# Substitutions in a nanobody against a Luteitalea OB-fold protein

The target is an OB-fold nucleic acid binding domain protein from Luteitalea: MSRYSRPVLAVLLALGLAGCAMRAKTIADIRNDPGHYDHRQVEVTGRVTSAYSIPLVPYGLYKIDDGSAEITVLSQQRGTPSKGALVKVRGDVRQVANFGVTSVGLHIEEKDRDIVRR

The starting binder is a nanobody (VHH): QVQLQESGGGLVQAGGSLRLSCAASGSGFDIDFVGWYRQAPGKQRELVAVIFEFIIYYADSVKGRFTISRDNAKNTVYLQMDSLRPEDTAVYYCNAAFADDPDYYYWGQGTQVTVSS

The site spans the target's strands and loops. The binder's CDR1 and CDR3 gather around target Tyr52, its framework covers target Pro55, Leu56 and Val57, and its CDR2 reaches target Leu61, Lys63 and Thr72. Numbering is sequential along each chain, with no antibody scheme applied.

However plausible they look, all structures and binding effects here are computed, not measured. Each mutant is made from and compared with the reference, the best design so far, which is initially the starting binder.

## Y105L

Q: Does Y105L, in CDR3, tend to improve or spoil predicted binding?

A: It seems to do neither, so the reference stays. The binder's Tyr105 lies against target Tyr52 and Pro55 and hydrogen-bonds to the backbone of target Ser53. Leucine keeps only the Pro55 contact, while binder Phe54 gains one with target Gly105. The ring and hydroxyl appear dispensable.

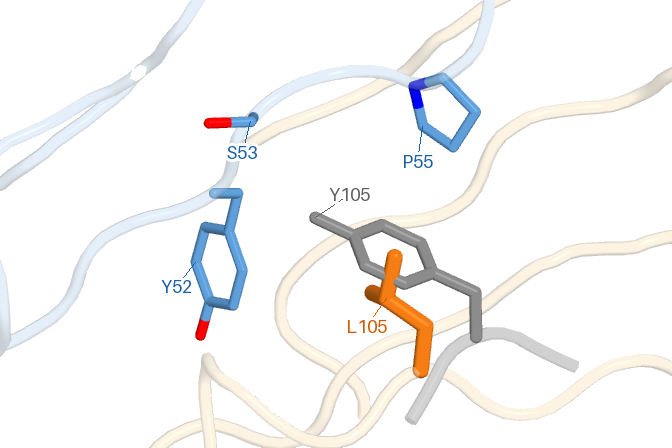
Y105L beside target Tyr52, Ser53 and Pro55, with the old side chain gray, the new one orange and target residues blue. Dashes in these pictures mark polar contacts in a single prediction; the discussion ignores those that don't recur across predictions.

## E53K

Q: How does E53K, in CDR2, compare with the reference?

A: It probably underperforms and is dropped. The binder's Glu53 rests against target Lys63 and forms a salt bridge with it. With lysine here, the binder cannot be placed reliably. A likely reason is that two positive charges replace an attractive pair.

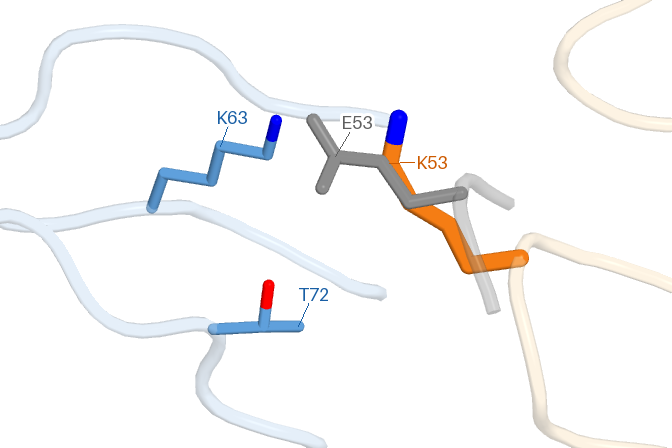
E53K with target Lys63 and Thr72.

## F52W

Q: Does F52W, in CDR2, reduce predicted affinity?

A: No, it leaves it about as is. The binder's Phe52 sits among target Tyr52, Leu61, Lys63 and Thr72. Tryptophan keeps these neighbors and adds target Tyr62, so there seems to be room for a larger ring but no reward. Phenylalanine stays.

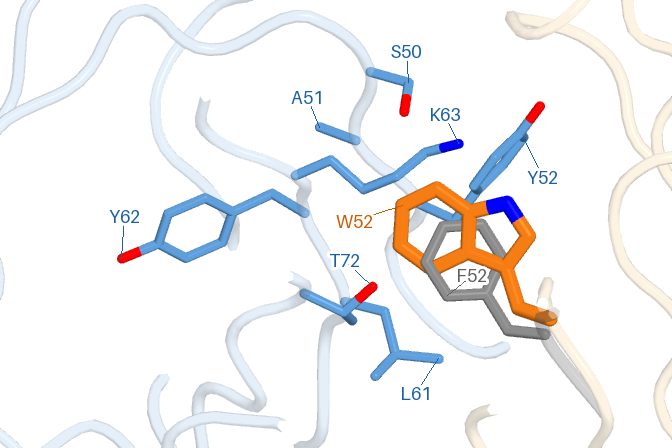
F52W among target Tyr52, Leu61, Tyr62, Lys63 and Thr72.

## D32S and Y105G

Q: Is the mutant with D32S in CDR1 and Y105G in CDR3 a stronger or weaker binder?

A: Neither; it is predicted to be on par, and the reference stands. Binder Asp32 touches and hydrogen-bonds to target Tyr52, and binder Tyr105 meets target Tyr52, Ser53 and Pro55. Neither small replacement holds a lasting contact. The binder shifts, its Ala97 leaving target Tyr52 and its Phe54 meeting target Gly105. Either the lost contacts contribute little or the shift compensates.

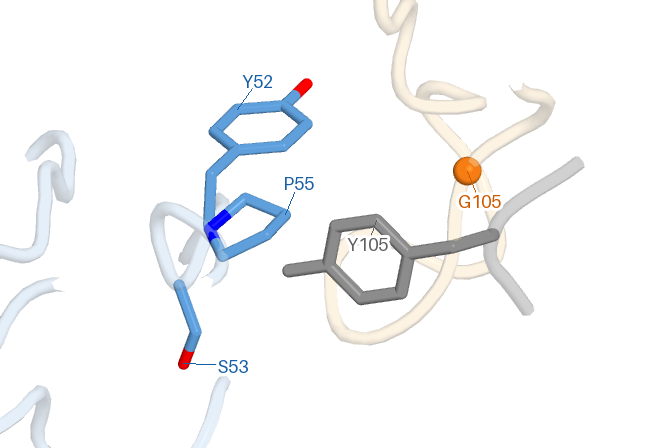
Y105G with target Tyr52, Ser53 and Pro55.

## F52Y

Q: Does the CDR2 mutant F52Y bind more tightly or more loosely?

A: It is expected to bind about as well and is not kept. Like phenylalanine, the binder's new tyrosine touches target Tyr52, Leu61, Lys63 and Thr72, and its hydroxyl adds no hydrogen bond to the target. Any of the aromatic rings tested seems to serve.

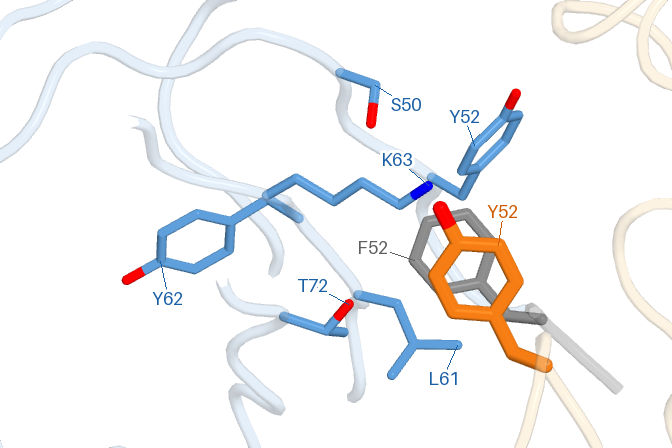
F52Y among target Tyr52, Leu61, Lys63 and Thr72.

## P102K

Q: Does P102K, in CDR3, tend to improve or spoil predicted binding?

A: Apparently neither, so proline stays. Binder Pro102 leans on target Tyr52, whereas the long, charged lysine finds no regular partner. Binder Phe54 again picks up target Gly105. The proline contact looks peripheral.

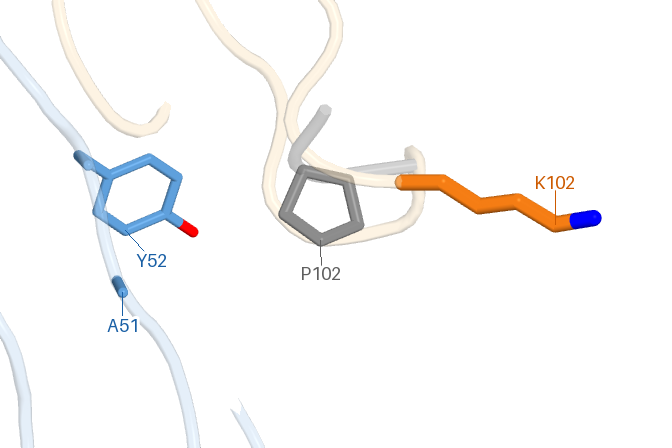
P102K near target Ala51 and Tyr52.

## Y57W and F98I

Q: How does Y57W in CDR2, combined with F98I in CDR3, compare with the reference?

A: It probably matches it, and neither substitution is kept. Binder Tyr57 lies against target Tyr59, a contact the bulkier tryptophan loses. Binder position 98 has no consistent target contact with either side chain. The pairing of tyrosines seems to add little in this pose.

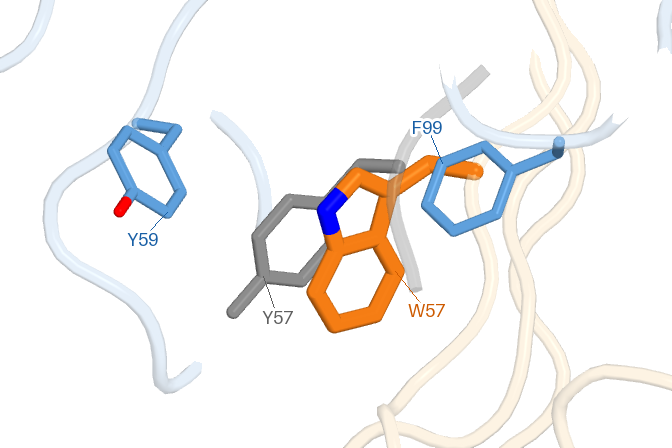
Y57W near target Tyr59 and Phe99.

## D32Y and F54W

Q: Do D32Y in CDR1 and F54W in CDR2 together reduce predicted affinity?

A: No, they leave it much the same, and the reference stands. Binder Tyr32 still touches target Tyr52 but lacks aspartate's hydrogen bond. Binder Phe54 makes a backbone-to-backbone hydrogen bond with target Gly105; Trp54 instead spreads over target Ser103, Val104 and Gly105. Trading these bonds for aromatic surface brings no net benefit.

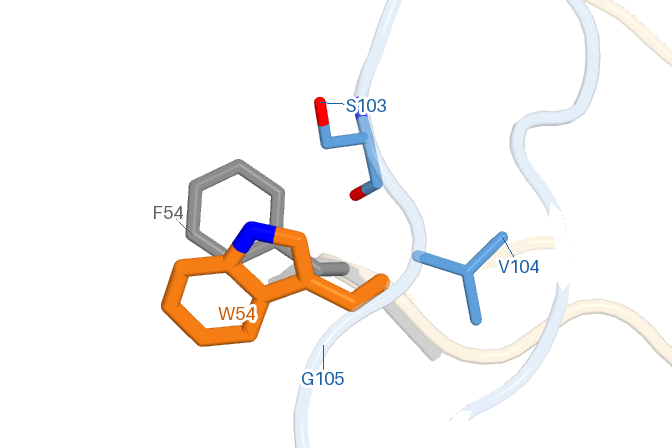
F54W against target Ser103, Val104 and Gly105.

## V34A

Q: Is the CDR1 mutant V34A a stronger or weaker binder?

A: Much stronger, by prediction, and it becomes the reference. Neither valine nor alanine at binder position 34 keeps up a target contact, yet the pose changes. Binder Glu53 now forms a salt bridge with target Arg31 and a hydrogen bond with target Thr72, and binder Phe54 settles against target Gly105. This position usually faces a nanobody's core, so a smaller side chain may let the neighboring loops seat differently.

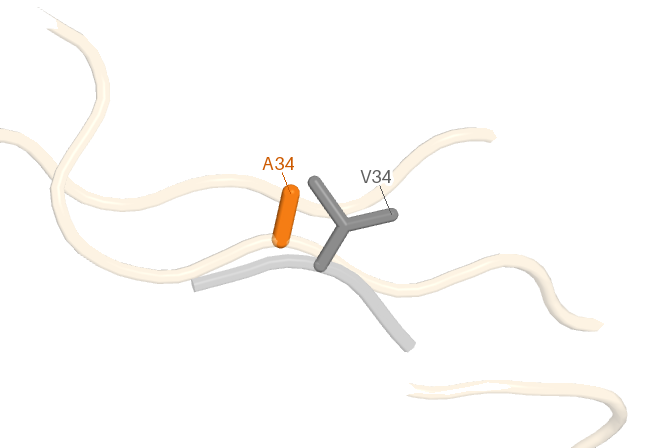
V34A, with no target residue close enough to be drawn.

## F33L

Q: With Ala34 in place, does the CDR1 mutant F33L bind more tightly or more loosely?

A: More loosely, according to the prediction, so it is discarded. Binder Phe33 spans target Tyr52, Ile54, Pro55 and Leu61, while leucine reaches only Tyr52. Binder Ile56 also loses target Leu61, and binder Glu53 swaps target Arg31 for Lys63, coming near the like-charged target Glu70. This hydrophobic patch seems to need a broad ring.

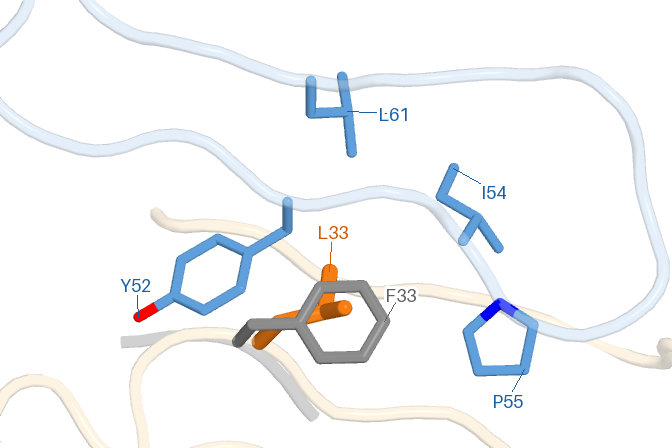
F33L with target Tyr52, Ile54, Pro55 and Leu61.

## I55M and P102F

Q: Do I55M in CDR2 and P102F in CDR3 tend to improve or spoil predicted binding?

A: They tend to spoil it badly, and both are dropped. In the reference, binder Ile55 only grazes target Thr102, Ser103 and Val104. Methionine engages target Leu61, Thr72, Leu74, Gly105 and His107, while binder Phe102 touches target Tyr52 as proline does.

The pose moves, however: binder Phe54 and Ile56 lose target Gly105 and Leu61, respectively, and binder Glu53 approaches target Glu70. These changes may outweigh the added packing, but neither substitution can be blamed alone.

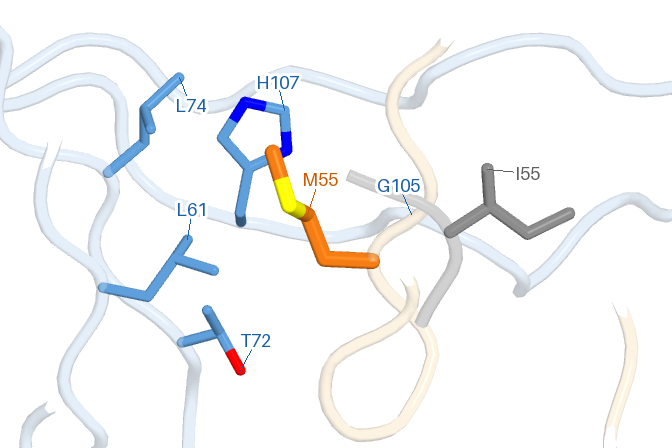
I55M with target Leu61, Thr72, Leu74, Gly105 and His107, the old binder laid onto the new pose.

## E53L and I56L

Q: How does the CDR2 pair E53L and I56L compare with the reference?

A: It probably underperforms by a wide margin and is set aside. Binder Glu53 bonds with target Arg31 and Thr72, while binder Ile56 touches target Leu61 and shares a backbone hydrogen bond with target Thr102. The mutant has no dependable pose. Leu53 can make neither of glutamate's bonds, a plausible cause given E53K, though I56L may contribute.

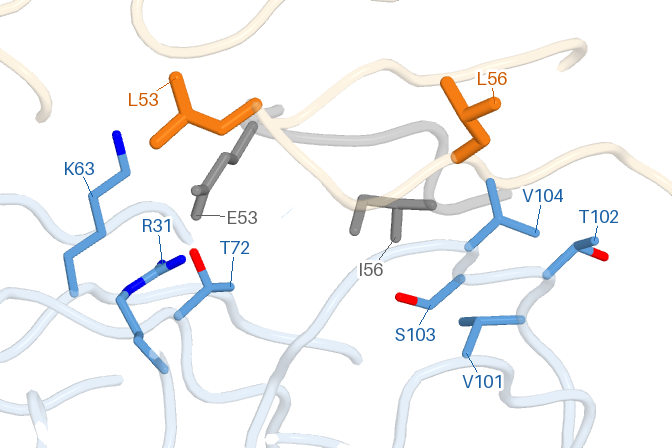
E53L and I56L laid onto the reference's pose, near target Arg31, Lys63, Thr72 and Thr102.

## E53D and Y57I

Q: Do E53D and Y57I, both in CDR2, reduce predicted affinity?

A: No, they raise it greatly, and this mutant, which retains Ala34, becomes the reference. The shorter binder Asp53 gives up the salt bridge to target Arg31 but keeps the hydrogen bond to target Thr72 and rests against target Lys63. Binder Tyr57 touches only target Val101, whereas Ile57 fits among target Leu61, Val101 and Ser103.

Binder Phe52 gains target Ser50 and Tyr62, and binder Ile55 gains target Thr72, although binder Phe33 and Ile56 lose target Leu61 and binder Phe54 loses target Gly105. A compact acid and a branched hydrophobe may seat CDR2 more snugly, but their contributions cannot be separated.

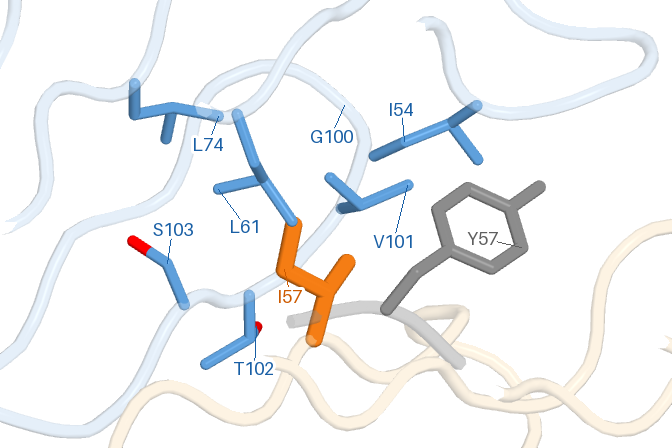
Y57I among target Leu61, Val101 and Ser103.

## I55G

Q: Is the CDR2 mutant I55G a stronger or weaker binder?

A: It is predicted to be far weaker, so isoleucine stays. Binder Ile55 now nestles against target Thr72, Gly105, Leu106 and His107, while glycine merely brushes target Ser103 and Val104. The binder shifts, and despite new contacts from its Val50 and Phe54, its Phe52 loses target Ser50, Tyr52 and Tyr62. Isoleucine's branched shape may both fill space and steady the loop.

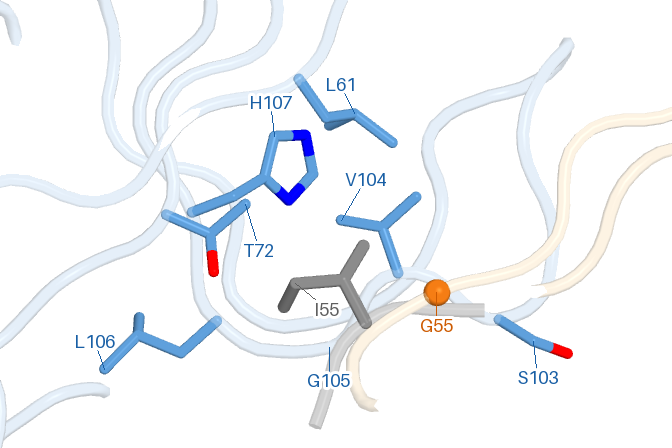
I55G near target Thr72, Gly105, Leu106 and His107.

## D32E and F33G

Q: Does the CDR1 mutant with D32E and F33G bind more tightly or more loosely?

A: It is expected to bind more loosely and is not kept. Binder Glu32 touches target Ser50 in place of aspartate's hydrogen bond to target Tyr52. Binder Phe33 covers target Tyr52, Ile54 and Pro55, but glycine scarcely reaches Tyr52. Binder Val50 moves onto the patch, while binder Tyr37 loses its hydrogen bond to the target's Pro55 backbone. F33L makes the missing ring the likelier cause, though D32E is not tested alone.

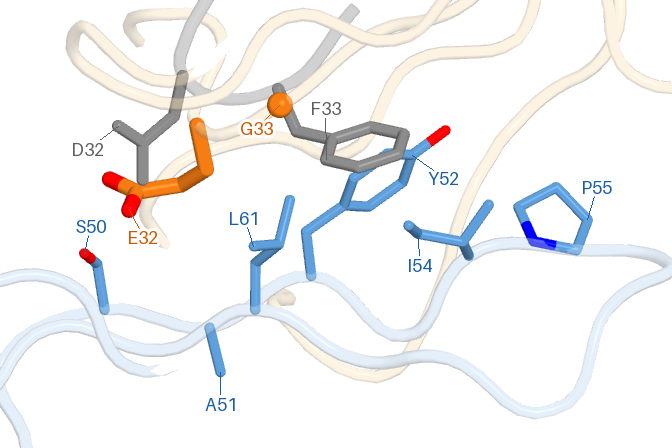
D32E and F33G with target Ser50, Tyr52, Ile54 and Pro55.

## Y58M and P102G

Q: Do Y58M in CDR2 and P102G in CDR3 tend to improve or spoil predicted binding?

A: They seem to do neither, and the reference stands. Binder residue 58 hydrogen-bonds to target Thr102 backbone to backbone, which methionine does just as tyrosine does. Binder Gly102 all but loses proline's contact with target Tyr52, again suggesting that contact is minor.

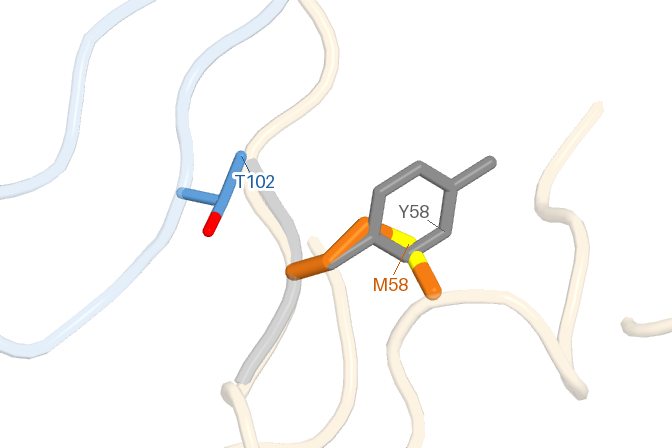
Y58M beside target Thr102.

## What this target wants

The best design carries V34A, E53D and Y57I and is predicted, with a confidently modelled interface, to bind far better than the starting binder: QVQLQESGGGLVQAGGSLRLSCAASGSGFDIDFAGWYRQAPGKQRELVAVIFDFIIIYADSVKGRFTISRDNAKNTVYLQMDSLRPEDTAVYYCNAAFADDPDYYYWGQGTQVTVSS

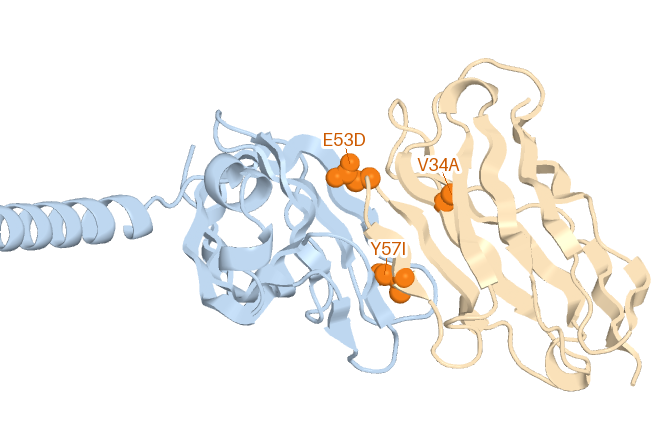
The final complex, with the target pale blue, the binder pale orange and side chains that differ from the start as orange spheres.

The predictions favor an interface carried by binder position 33 and CDR2. Phenylalanine at 33 covers target Tyr52, Ile54 and Pro55, and an aromatic ring at 52 sits beside target Leu61 and Lys63. Position 53 suits an acid near target Lys63 and Thr72, with the best result coming from Asp53 paired with Ile57, which meets target Leu61 and Val101. Isoleucine suits position 55, and alanine at 34 seems to help indirectly.

Backbone hydrogen bonds from binder Ile56 and Tyr58 hold target Val104 and Thr102, and framework contacts, untested here, cover target Pro55 to Val57. Binder positions 32, 102 and 105 appear more forgiving.

The predictions argue against shrinking binder Phe33, stripping the side chain from Ile55 or giving up the acid at 53. They also warn against adding bulk merely to make more contacts, since the seating of the whole CDR2 loop appears to matter more.